Scientist: The target is a tRNA/rRNA methyltransferase SpoU type domain-containing protein from Gemmatimonadota: MADTEAPQGIVAVVEPRAWVADDIPLAGERTTALVIDGVQDPGNVGTLIRTAHALGAAGTVVLRGTADTLNPKALRAAMGATFRHPVVPLDDAAFIGWTRRQGVTLWAAAADGVPLHRALSEAGPGRGAGPIAVIVGNEGAGIRPQLNAIAAKRVAIPLAQGAESLNVAVAAGILLFEVTRGR

The starting minibinder is: MIRVRFELKDGKTATATIDGDRVILEEEGEEPVSYEKEDFPSKPKDEDQLEAHMRRVFASLGAKVIERL

This is the structural model for those sequences.
């Protein structure tokens, strides 16, 4: 959403109607979604939304501690994706309920997880039939315990020896691309 | 009923209370979260398996057990 200054009229900036989680279109086979847990930098949040949209994720769930997706920096970084891609804030209880109702399999980005190539090999072609959500976490602390508890896989992107970490949006892009391939 | 308390890497505490098929997780600074056993991908069948699951989760986060009741 962009604020507009009309030259001789008033263009009211109205808050978009809030998406609800069930609006995320998970009905197709092999759909994917992104989950953002506690990402505090609005630029990263916007880039995550842009990436999820570009890679064909059906929507993005935003959990507590995450920067406002309508923050001007986040909107700028999303490059319009926020208005084309469902972005749904949920509290933890609502999120856990949503995963159960929708049959969502969670893949958590975690530095100490199973290397991505092995996780993909173990899941096999198509990664199963149901929806998969990739969850990424706080830039420093990672994904909160409440969400790790329900993750089906914890997945690492292998890094060169001595490297510290990837930017969270870069990690999400790699995971979404690989999970989506062959779906 | 089983209660296990964990100390996280940052010094905060979390308590998992396991009662039958339910788990309540109370983390310092967070709202309590409730799970049914069906919420967990490991498909735990009893309180012992629920405890094992929660211990695995917190171990993966670098936490240590500081109390078990």
């Amino acid at each position: 959403m962009a604020d507009t200054e009309a030259p001789q009229g008033i263009v009211a900036v109205v808050e978009p109607r809030a998406w609800v989680a069930d609006d995320i279109p998970l009905a197709g086979e092999r759909t994917t979604a992104l989950v953002i847990d506690g990402v505090q930098d609005p630029g990263n949040v916007g880039t995550l939304i842009r990436t999820a949209h570009a890679l064909g994720a059906a929507g993005t769930v935003v959990l507590r501690g995450t920067a406002d997706t309508l923050n001007p920096k986040a909107l700028r970084a999303a490059m319009g994706a926020t208005f084309r891609h469902p972005v749904v804030p949920l509290d933890d209880a609502a999120f856990i309920g949503w995963t159960r109702r929708q049959g969502v399999t969670l893949w958590a980005a975690a530095a100490d997880g199973v290397p991505l190539h092995r996780a993909l090999s173990e899941a096999g072609p198509g990664r199963g039939a149901g929806p998969i959500a990739v969850i990424v976490g706080n830039e420093g602390a990672g994904i909160r315990p409440q969400l790790n508890a329900i993750a089906a896989k914890r997945v690492a992107i292998p890094l060169a020896q001595g490297a510290e970490s990837l930017n969270v949006a870069v990690a999400a892009g790699i995971l979404l691309f690989e999970v989506t391939r062959g779906r | 009923m089983i209660r296990v308390r964990f100390e996280l890497k940052d010094g905060k505490t979390a308590t998992a209370t396991i009662d039958g098929d339910r788990v309540i997780l109370e983390e310092e600074g967070e709202e309590p979260v409730s799970y049914e056993k069906e919420d967990f991908p490991s498909k735990p069948k009893d309180e012992d398996q629920l405890e094992a699951h929660m211990r695995r989760v917190f171990a993966s986060l670098g936490a240590k057990v500081i109390e078990r009741l």

All structures and binding effects here are computed, not measured.

In the first trial, how does L25I/E30Q look for binding?

Colleague: Poor; predicted binding deteriorates, so the starting design remains the parent sequence. The binder's strand residue 25 rests against target Q146 either way. In a binder loop, E30 forms salt bridges with target R64 and R144 and a hydrogen bond to Q146. Neutral Q30 hydrogen-bonds to R144 and Q146 but gives up both salt bridges. That may cost more than is gained by removing a negative charge near target D92, though the two swaps aren't separated.

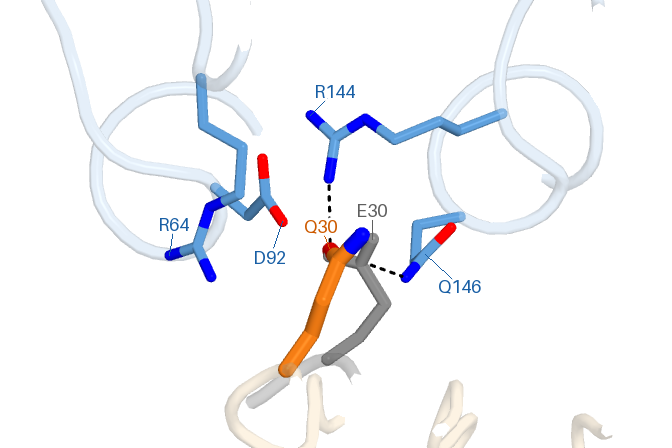
E30Q beside target R64, D92, R144 and Q146, with the old side chain gray, the new one orange and target residues blue. Here and below, any dashes link polar atoms that lie close in one sampled model; only those that persist from model to model count as bonds in the text.

Scientist: Does Y35W/L61E make the binder stick better?

Colleague: No, predicted binding is much worse, with no reliable placement on the target. The binder's strand residue Y35 lies against target I96, A149 and I150 and hydrogen-bonds to the Q146 backbone, while its helix residue L61 covers target P145 and N148. Tryptophan is bulkier and lacks the hydroxyl, and glutamate puts charge into a largely nonpolar contact. Either could be responsible.

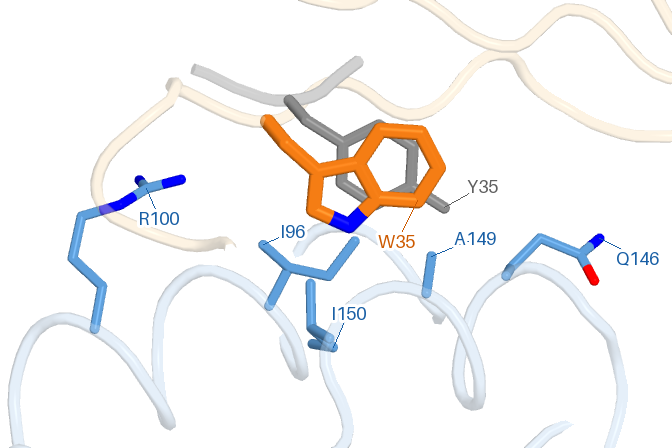
Y35W with target I96, R100, Q146, A149 and I150.

Scientist: Assess whether P41Q/V57W damages binding.

Colleague: It does; modelled binding suffers badly, and the complex becomes uncertain. The binder's loop residue P41 meets target I150 and A152, and its helix residue V57 fits against target N148 and A149. Losing proline may loosen the loop, and tryptophan may be too large for the valine's space.

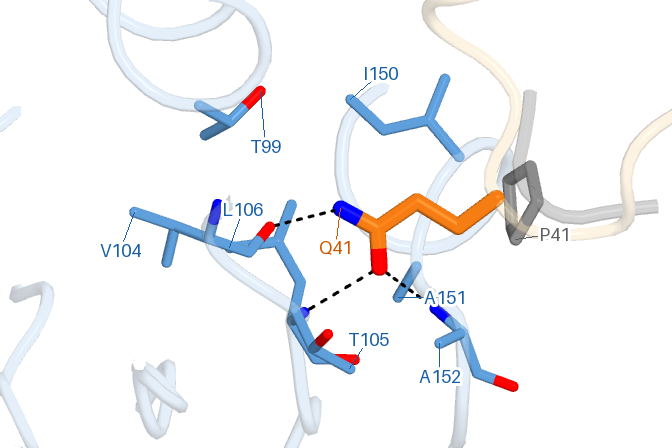
P41Q with nearby target residues, including I150, A151 and A152.

Scientist: I need a binder at least as good as the parent sequence. Does V33L/F58L clear that bar?

Colleague: No, it is predicted to fall short. In the parent sequence, strand residue V33 touches target I96 and Q146, and helix residue F58 sits against target P145. Both swaps stay hydrophobic, which suggests that shape matters, but there is no dependable model of the new contacts.

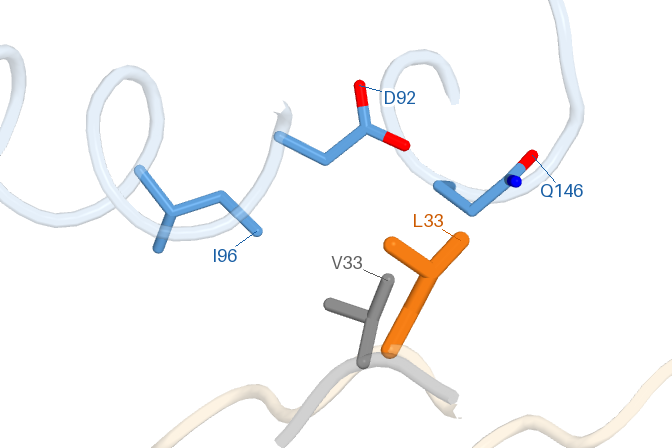
V33L, overlaid on the parent's pose, with target D92, I96 and Q146.

Scientist: Is E27Q/F58L/L61M a gain-of-affinity change?

Colleague: No, expected affinity drops sharply, and no trustworthy binding mode emerges. The binder's E27, on a strand, and F58 and L61, on the helix, all contact target P145. Altering them together may spoil the fit around that proline ring.

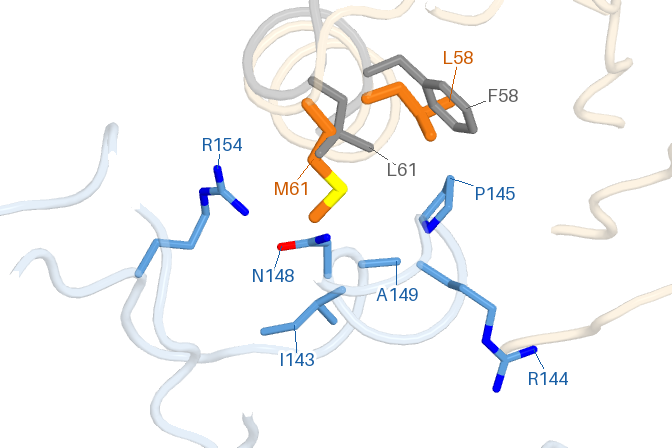
L61M and F58L, overlaid on the parent's pose, with target residues including P145 and N148.

Scientist: How does E38D/L69N look for binding?

Colleague: Very promising: predicted binding improves greatly, and this becomes the parent sequence. One swap shortens an acidic side chain in a binder loop, and the other makes the end of its last strand polar. Neither position has a persistent target contact before or after, so the contacts don't explain the gain.

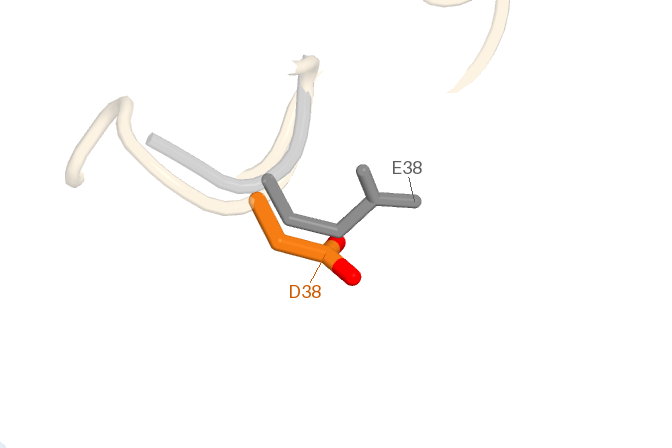
E38D, with no target residue close enough to draw.

Scientist: Does M54F/F58M make the binder hold on better?

Colleague: Yes, it improves computed binding, and both helix swaps carry forward. The binder's M54 has no stable target contact, whereas F54 reaches target A149. M58 keeps the contact that F58 makes with target P145. The new ring plausibly widens the nonpolar patch while flexible methionine adapts to the proline, but neither earns the credit alone.

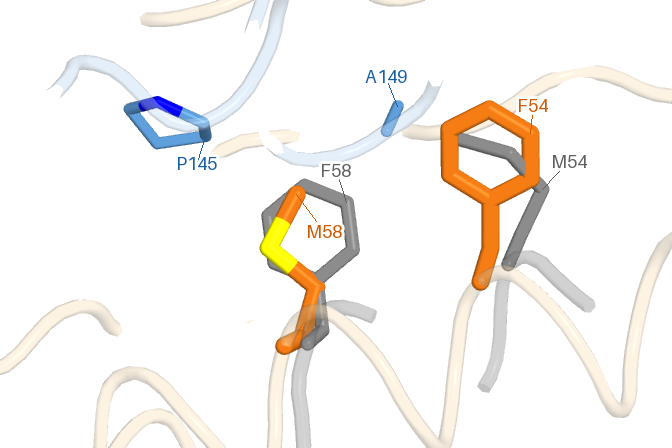
F58M and M54F with target P145 and A149.

Scientist: Assess whether V33T/H53W harms binding.

Colleague: It does; predicted binding suffers greatly, so neither swap is kept. The binder's T33 still meets target Q146. On its helix, W53 retains histidine's hydrogen bond to the target A149 backbone and adds packing there. However, binder E30 loses its salt bridge to target R144 and hydrogen bond to Q146. The larger ring or the more polar strand residue may shift the interface at that loop's expense.

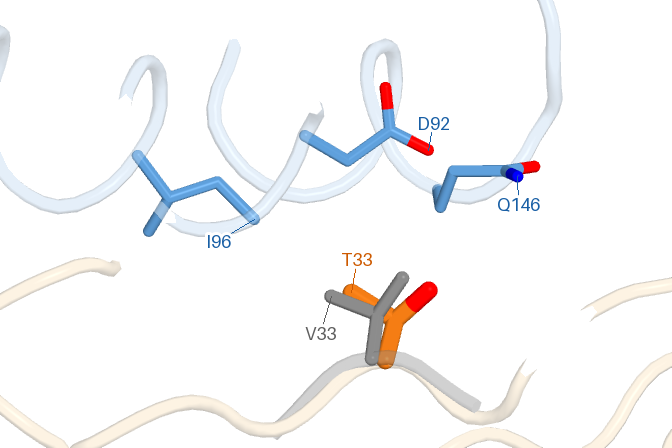
V33T with target D92, I96 and Q146.

Scientist: Does E27F/M58I at least match the parent sequence?

Colleague: No, it falls short in the predictions, and the binder sits differently. Both positions leave target P145: F27 lies against target P72 and L75, and I58 against target L70. An exposed aromatic ring may favor another hydrophobic patch, or branched isoleucine may fit the original one poorly.

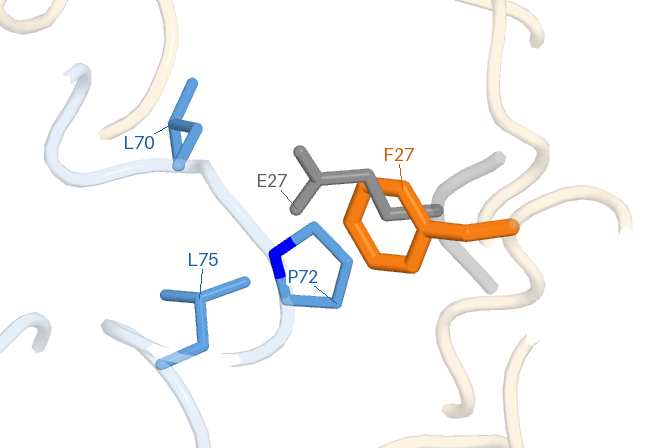
E27F, with the parent overlaid on the variant's pose, beside target L70, P72 and L75.

Scientist: Does D21N/V33A/Y35W bring a gain in affinity?

Colleague: No, it greatly reduces predicted affinity and leaves the binder's placement unresolved. The binder's loop residue D21 has no lasting target contact, so the likelier causes are alanine shrinking the contact with target Q146 and tryptophan disrupting the tyrosine's fit. Both trials containing Y35W fare badly, though neither isolates it.

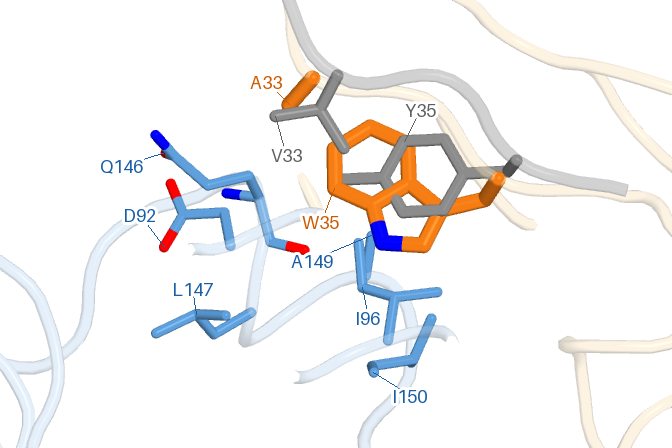
Y35W and V33A, overlaid on the parent's pose, with target residues including I96, Q146, A149 and I150.

Scientist: How does E27K/V33L look?

Colleague: Poor; modelled binding weakens, and the binder docks another way. Its E27 and V33 contact target P145 and Q146 respectively, whereas K27 only grazes target P72 and L33 meets target L75 and R76. The charge reversal or the longer leucine could disfavor the original site.

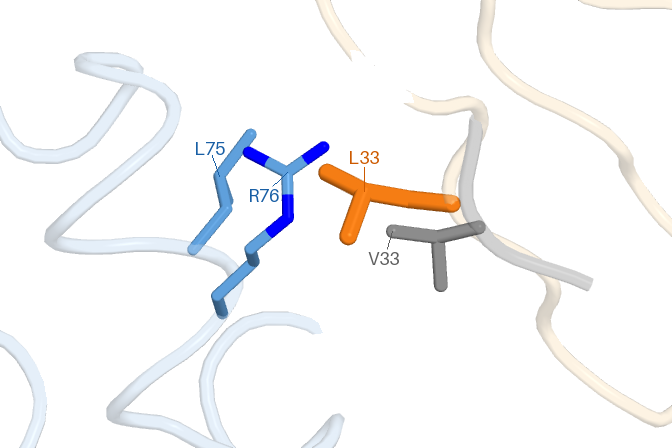
V33L, with the parent overlaid on the variant's pose, beside target L75 and R76.

Scientist: Does D39E/M58L help the binder stick?

Colleague: No, predicted binding is far worse, without a credible complex. The binder's loop residue D39 forms a salt bridge with target R100, and glutamate keeps the charge but changes the reach. Leucine may also fit target P145 less well than methionine does. Every variant with L58 loses ground, although always alongside other swaps.

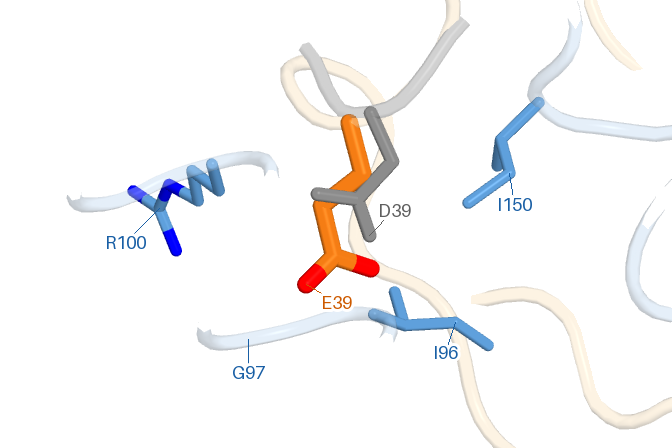
D39E with target I96, G97, R100 and I150.

Scientist: Assess whether V33N/S60N damages binding.

Colleague: It does; computed binding suffers severely, and the new contacts can't be assigned. Asparagine puts a polar amide where the binder's V33 leans on target Q146. It also enlarges the binder's helix residue S60, which only brushes target D112 and R154. Lost packing and crowding are both possible.

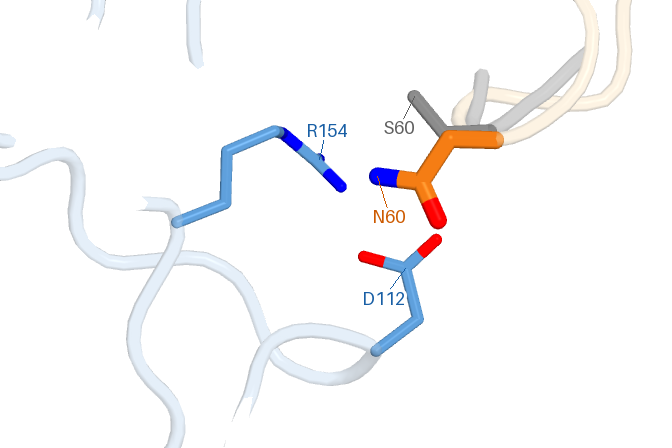
S60N, overlaid on the parent's pose, with target D112 and R154.

Scientist: Is L50I/K64R at least as good as the parent sequence?

Colleague: Yes, it is predicted to surpass it, and takes its place. Both swaps are conservative, at 50 in the binder's helix and 64 in its last strand. Neither position steadily touches the target in either version, so the interface offers no explanation.

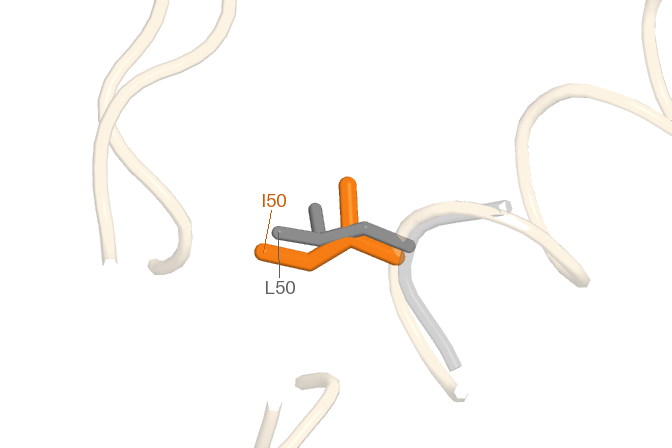
L50I, with no target residue near enough to show.

Scientist: Is A16V/E27V/F40L a gain-of-affinity combination?

Colleague: Yes, predicted affinity improves, and all three are kept. The binder's strand position 16 has no regular target contact either way. Its E27 only skims target P145 and Q146 in this parent sequence, while V27 settles against Q146. In a binder loop, L40 retains little of F40's packing against target A149 and I150.

Elsewhere, binder L25 gains contact with target P145, the binder's G29 backbone hydrogen-bonds to target R64, and binder E30 lies against that arginine. Binder E36 loses a salt bridge to target R100. Valine suits strands and may help seat the neighboring loop, though its contribution isn't isolated.

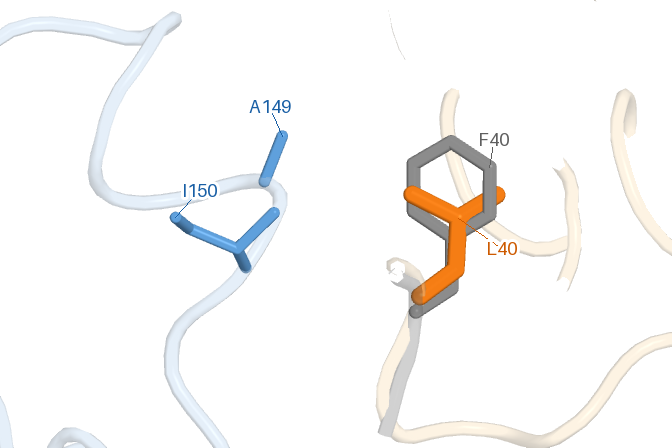
F40L with target A149 and I150.

Scientist: Which design is best overall?

Colleague: This last one, carrying A16V/E27V/E38D/F40L/L50I/M54F/F58M/K64R/L69N. It is predicted to bind far better than the start, with a confidently modelled interface.

Its sequence is: MIRVRFELKDGKTATVTIDGDRVILEVEGEEPVSYEKDDLPSKPKDEDQIEAHFRRVMASLGARVIERN

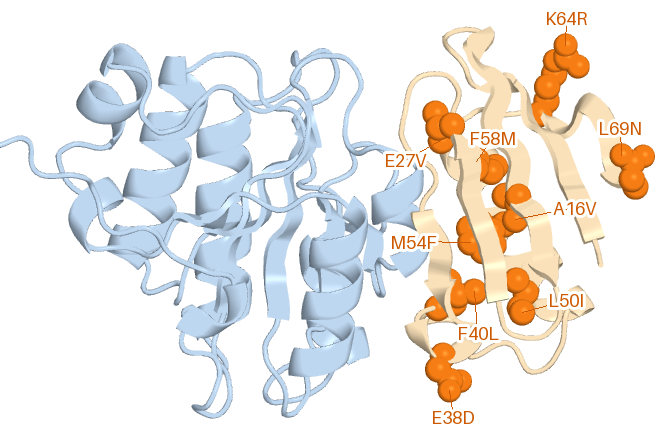
The final complex, with the target pale blue, the binder pale orange and side chains that differ from the start as orange spheres.

Scientist: What does this target want from a binder?

Colleague: The predictions favor closely fitted, mostly nonpolar cover over the target stretch from P145 to A152. Binder L8, L25, M58 and L61 surround target P145, and compact valines at binder 27 and 33 meet target Q146. Binder F54 and V57 cover target A149, while binder P41 lies along target I150 to A152. The binder's Y35 supplies both a ring for packing and a hydrogen bond to the target backbone, and its H53 adds another such bond. Acidic binder residues complete the interface: E30 for target R64 and R144, and D39 for target R100.

Because the swaps come in groups, the cautions are tentative. The predictions disfavor binders that neutralize E30, lengthen D39, replace V33, charge position 61, or carry tryptophan at 35, 53 or 57 or leucine or isoleucine at 58. They also reward some changes outside the interface, so contacts alone are an incomplete guide.